# A helical minibinder against an Actinomycetota transcriptional repressor

The starting design was a 94-residue minibinder that laid its second and third helices against a transcriptional repressor from Actinomycetota. The target sequence may represent just one domain of that protein.

Target: MTESIKSPQELQAQLRRRGLRLTAQREVVFAAVNELRHATPEQILNAVAEEMPGITLSTVYRVLDVLEQLGLVTHAHMGHAPMTYHAVDEHRHMHVVCEGCGAIESVDAATAEEFARTLSDVTGYDVDVTHMAIAGRCRSCASRSKA

Starting design: SANRAGSFDEFEKFFYAEEKKVYAEARELAKVIKAKGADEAKVEALWQELEKRLDAILDNLIALYKAGKITEATFWEYRDKVKKLQQEMDKAYQ

In silico complex, binder last:
């Protein structure tokens, strides 16, 4: 059971540990981030709006900032695609994003082990592929680009 | 605010005016929380007022960004400034 499940109880515990308020907005946004896996703030807003009519995009941004400060979510900047948020996962992942349709694939970081090692050798950096997104074209978009 | 800022210059003036109010209200929040027999209704009211100010700042910032009137770098810069204001409010509550 290595899938990222950040239960409401874990959120509550993390907030209480830091002396922060548990609010319905924080609960529903965190649940939406976990459900969507990789989402823009607007996608998160759309997902929570049925449960919390009246929630605004600004509230979503502010809640995401609090959750990120707690280490429960993080963001990734994916080439030309809008910035997305996802739950912090003990299972290390990197991302491949389709520039054609915006699809995001999460790939186990071990898949990029040789790539990361090569970059480290060349640059001298301790490369962290889990904070990267690699742009590409999915199979469907690639087959359409022959025009 | 009731109206969105039409330019970054207007937003900057609005931001710094609201920033002053956030610091003042966070200081008041800390004082009310520290007082013996803390008034929970007053704590809640101050907290909600602070949240409304931060949300109003973000509403304006997001609107400028969506309209293409600021760069992504400027958007992140002011997101970071709002994060610091949230931290000040959280410190007062703790």
């Amino acid at each position: 059971m290595t899938e990222s499940i950040k239960s409401p109880q874990e959120l509550q515990a993390q907030l209480r540990r830091r002396g922060l308020r548990l609010t319905a907005q924080r609960e529903v946004v965190f649940a939406a981030v976990n459900e969507l896996r990789h989402a823009t703030p607007e996608q998160i807003l759309n997902a929570v709006a049925e449960e919390m009519p009246g929630i605004t995009l600004s509230t979503v941004y502010r809640v995401l900032d609090v959750l990120e400060q707690l280490g429960l979510v993080t963001h990734a900047h994916m080439g030309h695609a809008p910035m997305t948020y996802h739950a912090v996962d003990e299972h290390r992942h990197m991302h491949v994003v389709c520039e054609g349709c915006g699809a995001i694939e999460s790939v186990d970081a071990a898949t990029a082990e040789e790539f990361a090692r090569t970059l480290s050798d060349v640059t001298g950096y301790d490369v962290d592929v889990t904070h990267m997104a690699i742009a590409g074209r999915c199979r469907s978009c690639a087959s359409r680009s022959k025009a | 605010s009731a109206n969105r800022a039409g330019s970054f210059d207007e937003f900057e003036k609005f931001f710094y005016a609201e920033e002053k109010k956030v610091y003042a209200e966070a200081r008041e929040l800390a004082k009310v929380i520290k007082a013996k027999g803390a008034d929970e209704a007053k704590v809640e009211a101050l907290w909600q007022e602070l949240e409304k100010r931060l949300d109003a700042i973000l509403d304006n910032l997001i609107a400028l960004y969506k309209a293409g009137k600021i760069t992504e770098a400027t958007f992140w810069e002011y997101r970071d400034k709002v994060k610091k204001l949230q931290q000040e409010m959280d410190k007062a509550y703790q």

At the center of the site was the target helix bearing S58, T59, Y61, R62 and D65. Binder helix 2 surrounded target R62 with E51, L54, D55 and L58, while helix 3 set F75 and R79 against target Y61. Farther along, the binder's C-terminal end reached the target loop containing L20 and R21.

All structures here were computed, as was every gain or loss in binding, and none was checked by experiment. Each variant was built on the current lead, the best design up to that point, and compared with it. Mutations always refer to the binder.

## The aromatic contact and the C-terminal edge

The first variant paired I33L, at a helix 1 position with no lasting target contact, with F75W, where phenylalanine rested against target Y61. Predicted affinity rose, and this became the current lead. The tryptophan stayed on Y61, and new contacts elsewhere included a salt bridge from binder D90 to target R26, although contacts with target H75 and H77 were lost. A broader ring may cover the tyrosine better, but the two mutations were not tested separately.

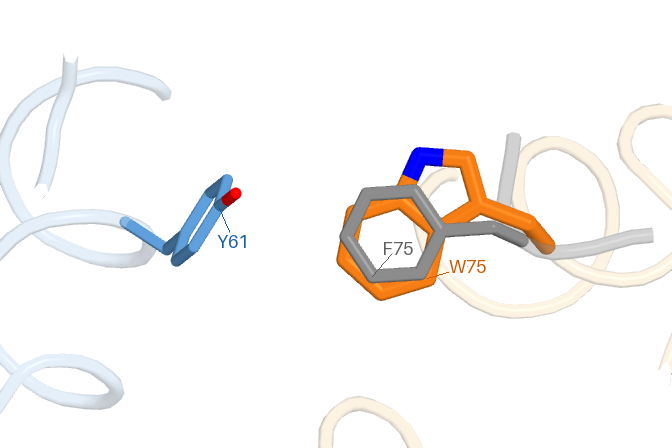
F75W beside target Y61, with the old side chain in gray, the new one in orange and target residues in blue. Only one of the repeated predictions is pictured each time, with dashes for its possible hydrogen bonds; a bond that most other predictions lack is treated as absent in the text.

Next, W75F restored the smaller ring against target Y61, while Q94M replaced a terminal glutamine that only grazed target R18, G19 and L20. The result was a poorer predicted binder. F75 still met Y61, and M94 settled against L20. The outcome fits a preference for tryptophan at position 75, though the methionine could also have contributed.

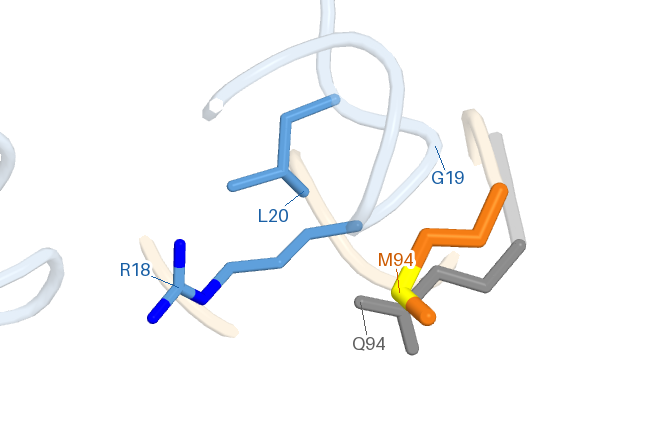
Q94M near target R18, G19 and L20.

## Along the target's central helix

D55F removed an aspartate that hydrogen-bonded to target T59, formed a salt bridge with target R62 and made a backbone hydrogen bond with target S58. Predicted affinity fell sharply. The model gave no reliable placement from which to read new contacts. A bulky, nonpolar ring probably cannot be accommodated among these closely spaced polar groups.

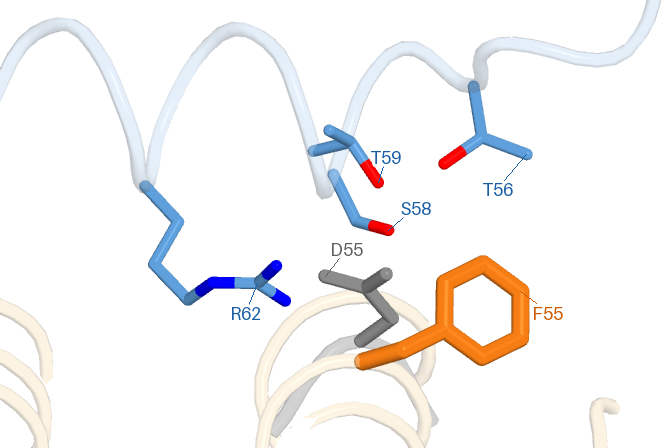
D55F with target T56, S58, T59 and R62.

The conservative mutations D59E, I62V and D90E came together. In the lead, D59 hydrogen-bonded to target S58, I62 lay against target L57, S58 and Y61, and D90 touched target L20 while pairing with R26. This variant was predicted to bind much more weakly. E90 preserved the aspartate's contacts, but E59 scarcely reached S58 and V62 retained only Y61. The loosened fit of helix 2 is the likelier explanation.

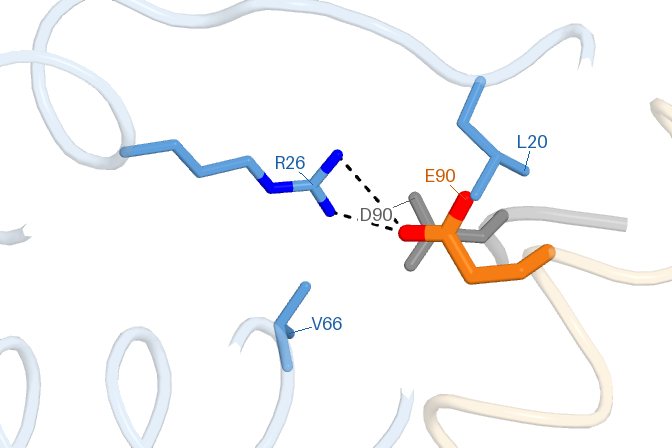
D90E among target L20, R26 and V66.

R79H and Y93V altered helix 3, where the arginine lay on target Y61 and formed a salt bridge with D65, and the tyrosine both rested on and hydrogen-bonded to target R21. Together they were predicted to destabilize the complex greatly. H79 kept Y61 but offered D65 only a hydrogen bond, and V93 made little contact with the target loop. Lost charge pairing, lost aromatic surface or both could account for this.

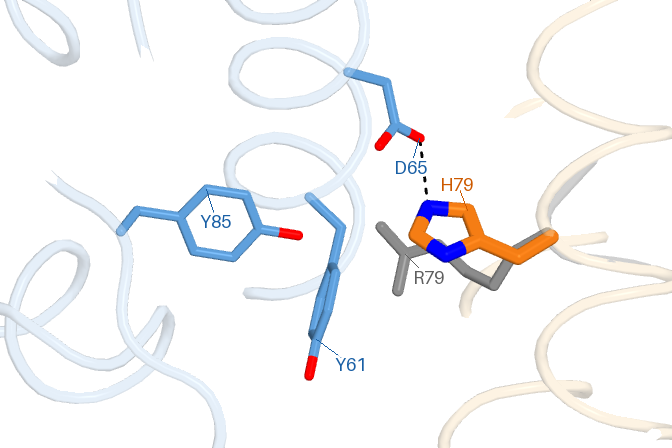
R79H with target Y61, D65 and Y85.

Another variant combined L54E, D59Q and K66R. The original residues supplied, respectively, packing against target R62, a hydrogen bond to target S58 and a salt bridge to target E42. Predicted affinity was far lower. E54 added a salt bridge to R62 and R66 maintained the one to E42, but Q59 barely met S58. Besides that missing hydrogen bond, placing another carboxylate near binder E51 and D55 may have been costly.

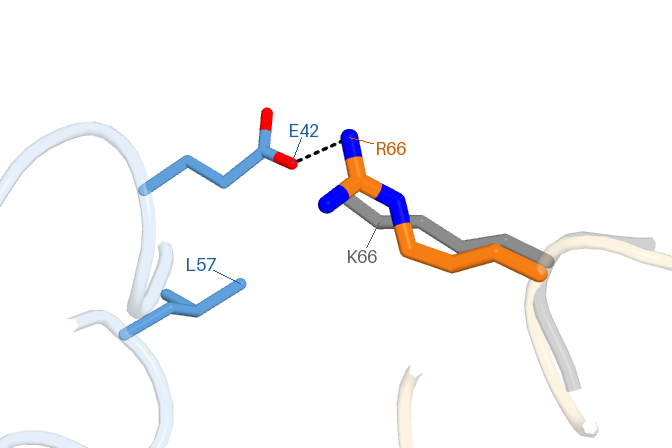
K66R near target E42 and L57.

## The target loop around R21

E44Q neutralized a glutamate that paired with target R21, and Q94E put a charge on the terminal residue, which skimmed target R18, G19 and L20. The pair lowered predicted affinity. Q44 held R21 through a hydrogen bond, while E94 remained at the fringe. Trading a salt bridge for a neutral interaction may have hurt, although neither mutation was examined alone.

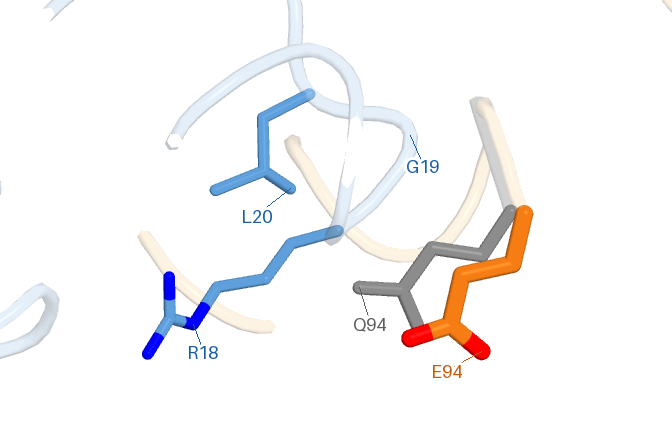
Q94E alongside target R18, G19 and L20.

## Around target S58 and R62

D55Q lengthened and neutralized the residue that engaged target S58, T59 and R62. The variant was predicted to bind more weakly. Glutamine made only glancing contact there, and binder E51 and Q86 no longer packed against R62. Its side chain was probably too long to reproduce the aspartate's hydrogen-bond geometry.

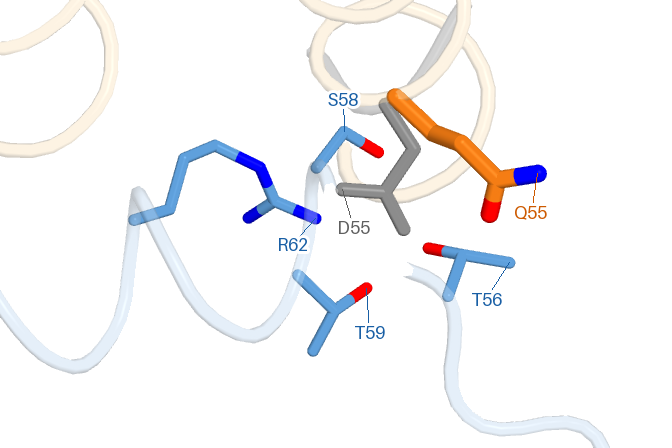
D55Q near target T56, S58, T59 and R62.

On helix 3, Q86W replaced a glutamine that hydrogen-bonded to target R62 and lay against both R62 and V66. Predicted affinity fell. The tryptophan contacted target D65, V66 and Q69 but left R62, and binder D55 lost its backbone hydrogen bond with target S58. The added surface apparently did not repay the polar interactions given up.

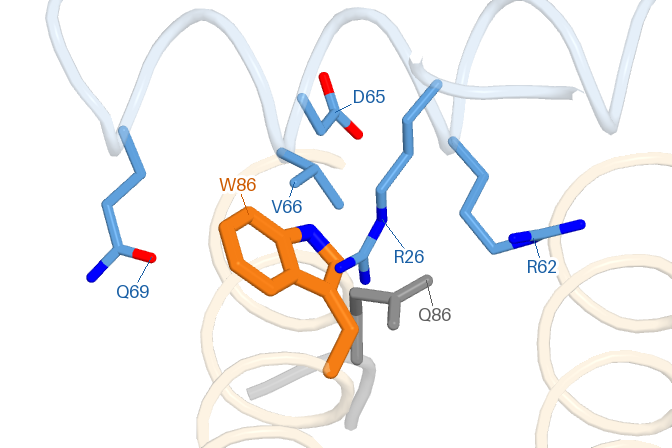
Q86W with target R26, R62, D65, V66 and Q69.

I62H put an imidazole where the binder's isoleucine nestled against target L57, S58 and Y61. This was predicted to destabilize the complex. Histidine touched only Y61, and the backbone hydrogen bond between binder D55 and target S58 again disappeared. A small polar ring may cover this largely nonpolar patch less well.

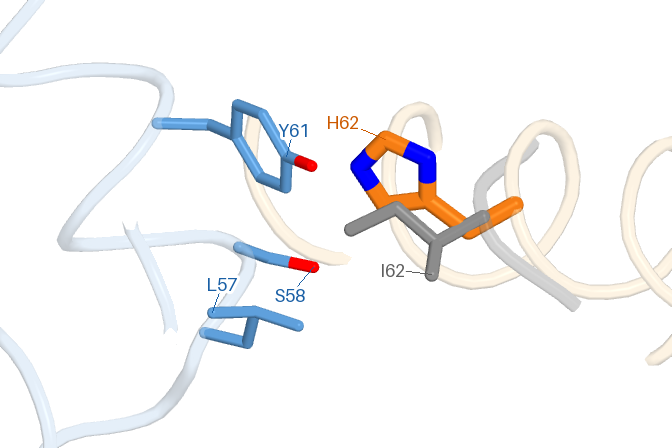
I62H facing target L57, S58 and Y61.

D55N kept the size of the aspartate that bonded to target S58 and T59, but removed the charge that paired with target R62. Predicted affinity was higher, and the variant became the current lead. Asparagine preserved the hydrogen bonds, fitted against S58 and replaced the salt bridge to R62 with a hydrogen bond. Considered alongside phenylalanine and glutamine, this suggests that short reach and polarity mattered more than charge. A neutral amide may also cost less to strip of water.

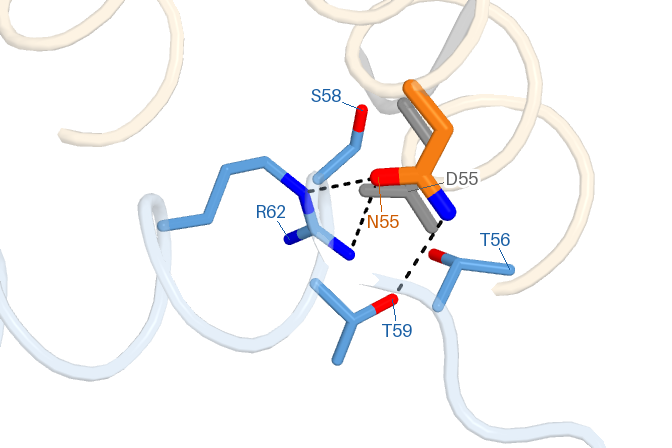
D55N among target T56, S58, T59 and R62.

G6V, in a binder loop with no persistent target contact, was then combined with N55D, at the asparagine bonded to target S58, T59 and R62. Predicted affinity dropped. V6 stayed out of contact, and the aspartate recovered its salt bridge to R62. This agreed with the preceding comparison at position 55, although an effect of the valine cannot be excluded.

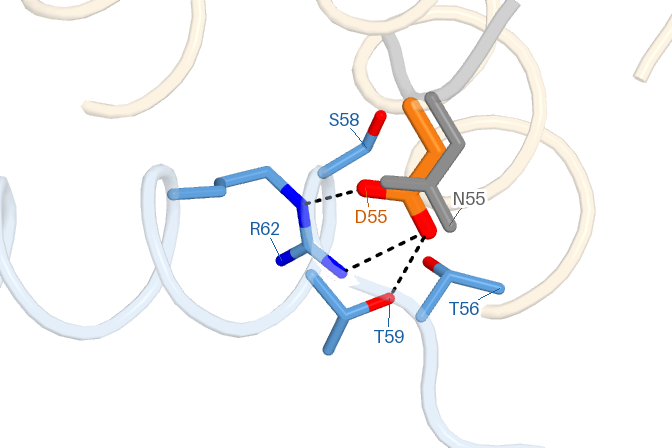
N55D beside target T56, S58, T59 and R62.

## From the central helix out to target Q69

K83L, Q87I and D90E changed successive turns of helix 3. K83 had leaned on target D65 and Q87 on target Q69, while D90 contacted target L20 and R26. The variant was predicted to bind more tightly and took over as the current lead.

L83 spread across target D65, V66 and Q69, whereas I87 made no lasting contact. E90 kept its predecessor's partners and added a hydrogen bond to the backbone of target R21. Binder R79 gained a hydrogen bond to target Y85, although binder E44 and Y93 lost their polar links to R21. Broader packing by leucine and longer reach by glutamate are both plausible contributors, but neither was isolated, and D90E had earlier appeared in a much poorer predicted binder.

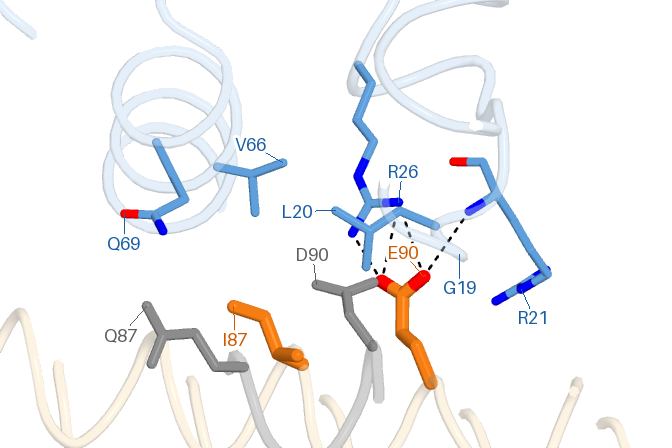
D90E and Q87I with target G19, L20, R21, R26, V66 and Q69.

N55L, L58S and V82E all altered neighbors of target R62. N55 hydrogen-bonded to it and to target S58 and T59, L58 lay against it and S58, and V82 touched it from helix 3. Predicted affinity was lower. L55 lost the hydrogen bonds, the new serine no longer reached R62, and E82 sat close to the like charge of target D65. Any of these could have carried a penalty.

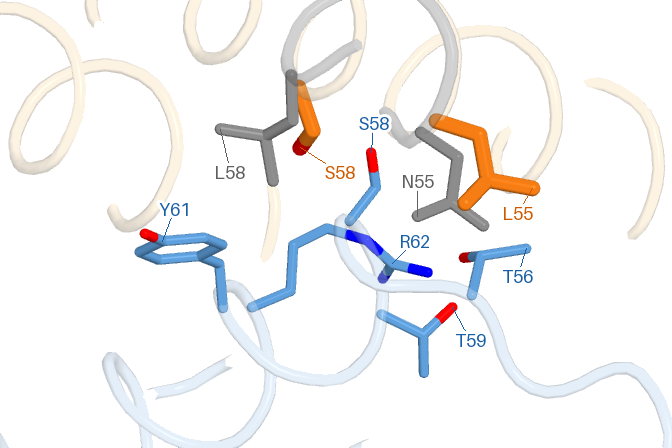
N55L and L58S opposite target T56, S58, T59, Y61 and R62.

E51K reversed the charge of a salt-bridge partner of target R62, and L83Q made polar the side chain covering target D65, V66 and Q69. The combination was a far poorer predicted binder. K51 hardly contacted R62, while Q83 gained a hydrogen bond to Q69 but lost V66. Swapping attraction for repulsion near the arginine is a likely cause, perhaps compounded by reduced nonpolar packing.

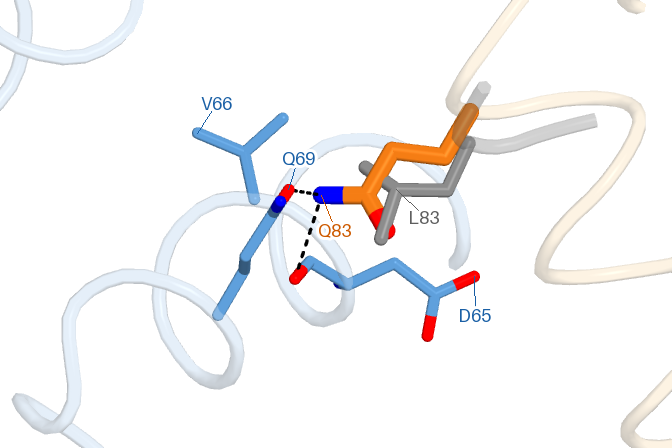
L83Q against target D65, V66 and Q69.

## The rim near target E42 and M83

K66G removed the side chain that formed a salt bridge with target E42. Predicted affinity was essentially unchanged, and the lead was retained. Glycine made no steady contact, so the ion pair seems to have contributed little, as is common where water competes for charged groups.

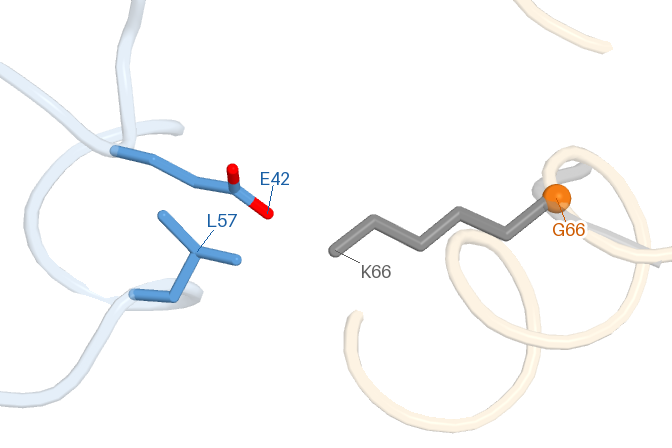
K66G near target E42 and L57.

E72S shortened a glutamate that only brushed target M83. Predicted binding stayed about level, and the mutation was not carried forward. The serine had no regular partner on the target, consistent with a position that had little to lose.

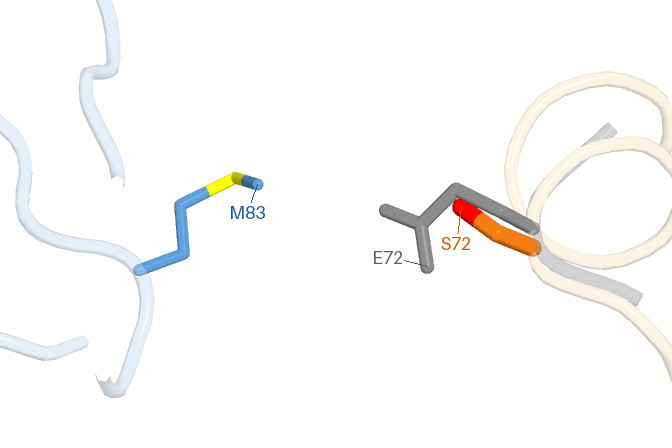
E72S beside target M83.

I62Y introduced a phenol ring where the current lead's isoleucine touched target Y61. The variant was predicted to bind about equally well, so the lead stood. The new tyrosine contacted target L57 and Y61 and hydrogen-bonded to target E42. Meanwhile, binder K66 lost its salt bridge to E42, and binder N55 its backbone hydrogen bond with target S58. Gains and losses may have cancelled, with tyrosine reaching L57 as histidine had not.

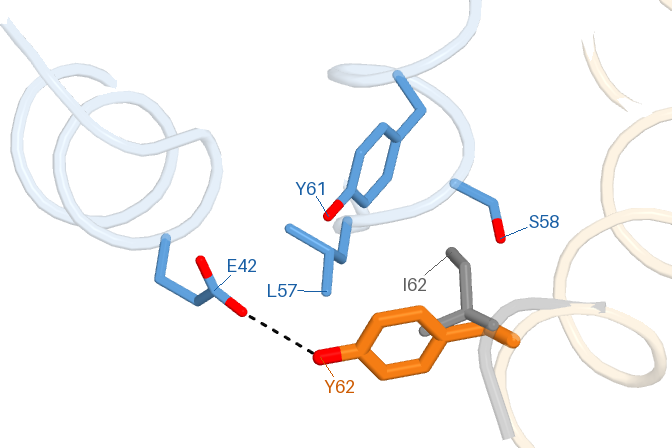
I62Y with target E42, L57, S58 and Y61.

## The interface as a whole

The best design overall carried I33L, D55N, F75W, K83L, Q87I and D90E, and its predicted affinity was far higher than that of the starting design. Its interface was modelled with confidence.

Final design: SANRAGSFDEFEKFFYAEEKKVYAEARELAKVLKAKGADEAKVEALWQELEKRLNAILDNLIALYKAGKITEATWWEYRDKVLKLQIEMEKAYQ

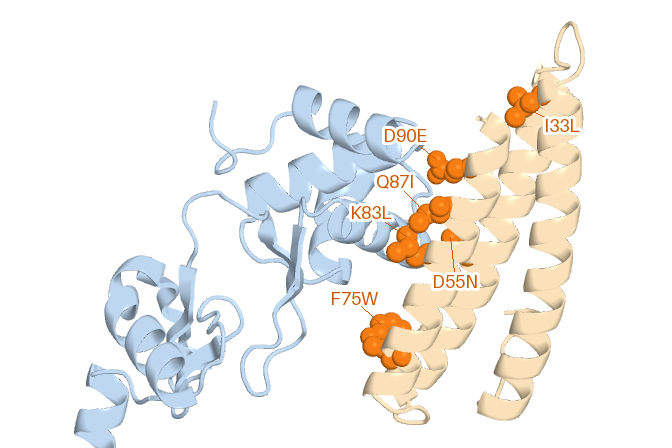
The final complex, with the target in pale blue, the binder in pale orange and side chains that differ from the start as orange spheres.

The predictions favor a binder that closely fits the target helix around S58, T59, Y61 and R62. The clearest preference is for a short hydrogen-bonding side chain at binder position 55, with asparagine ahead of aspartate. Single mutations also support glutamine over tryptophan at position 86, facing target R62, and isoleucine or tyrosine at position 62, against target Y61.

Evidence from combined mutations is less certain. On binder helix 2, it favors an acid at 51 and leucines at 54 and 58 around target R62, with aspartate at 59 for target S58. On helix 3, it favors tryptophan at 75 and arginine at 79 against target Y61, and nonpolar residues at 82 and 83. Glutamate at 90 and tyrosine at 93 appear to suit the target loop around R21.

Binder positions 66 and 72 tolerated small residues with little predicted effect. The changes to avoid are longer or bulky side chains at 55, histidine at 62 and tryptophan at 86, and probably also extra length at 59, a positive charge facing target R62 or an acid beside target D65.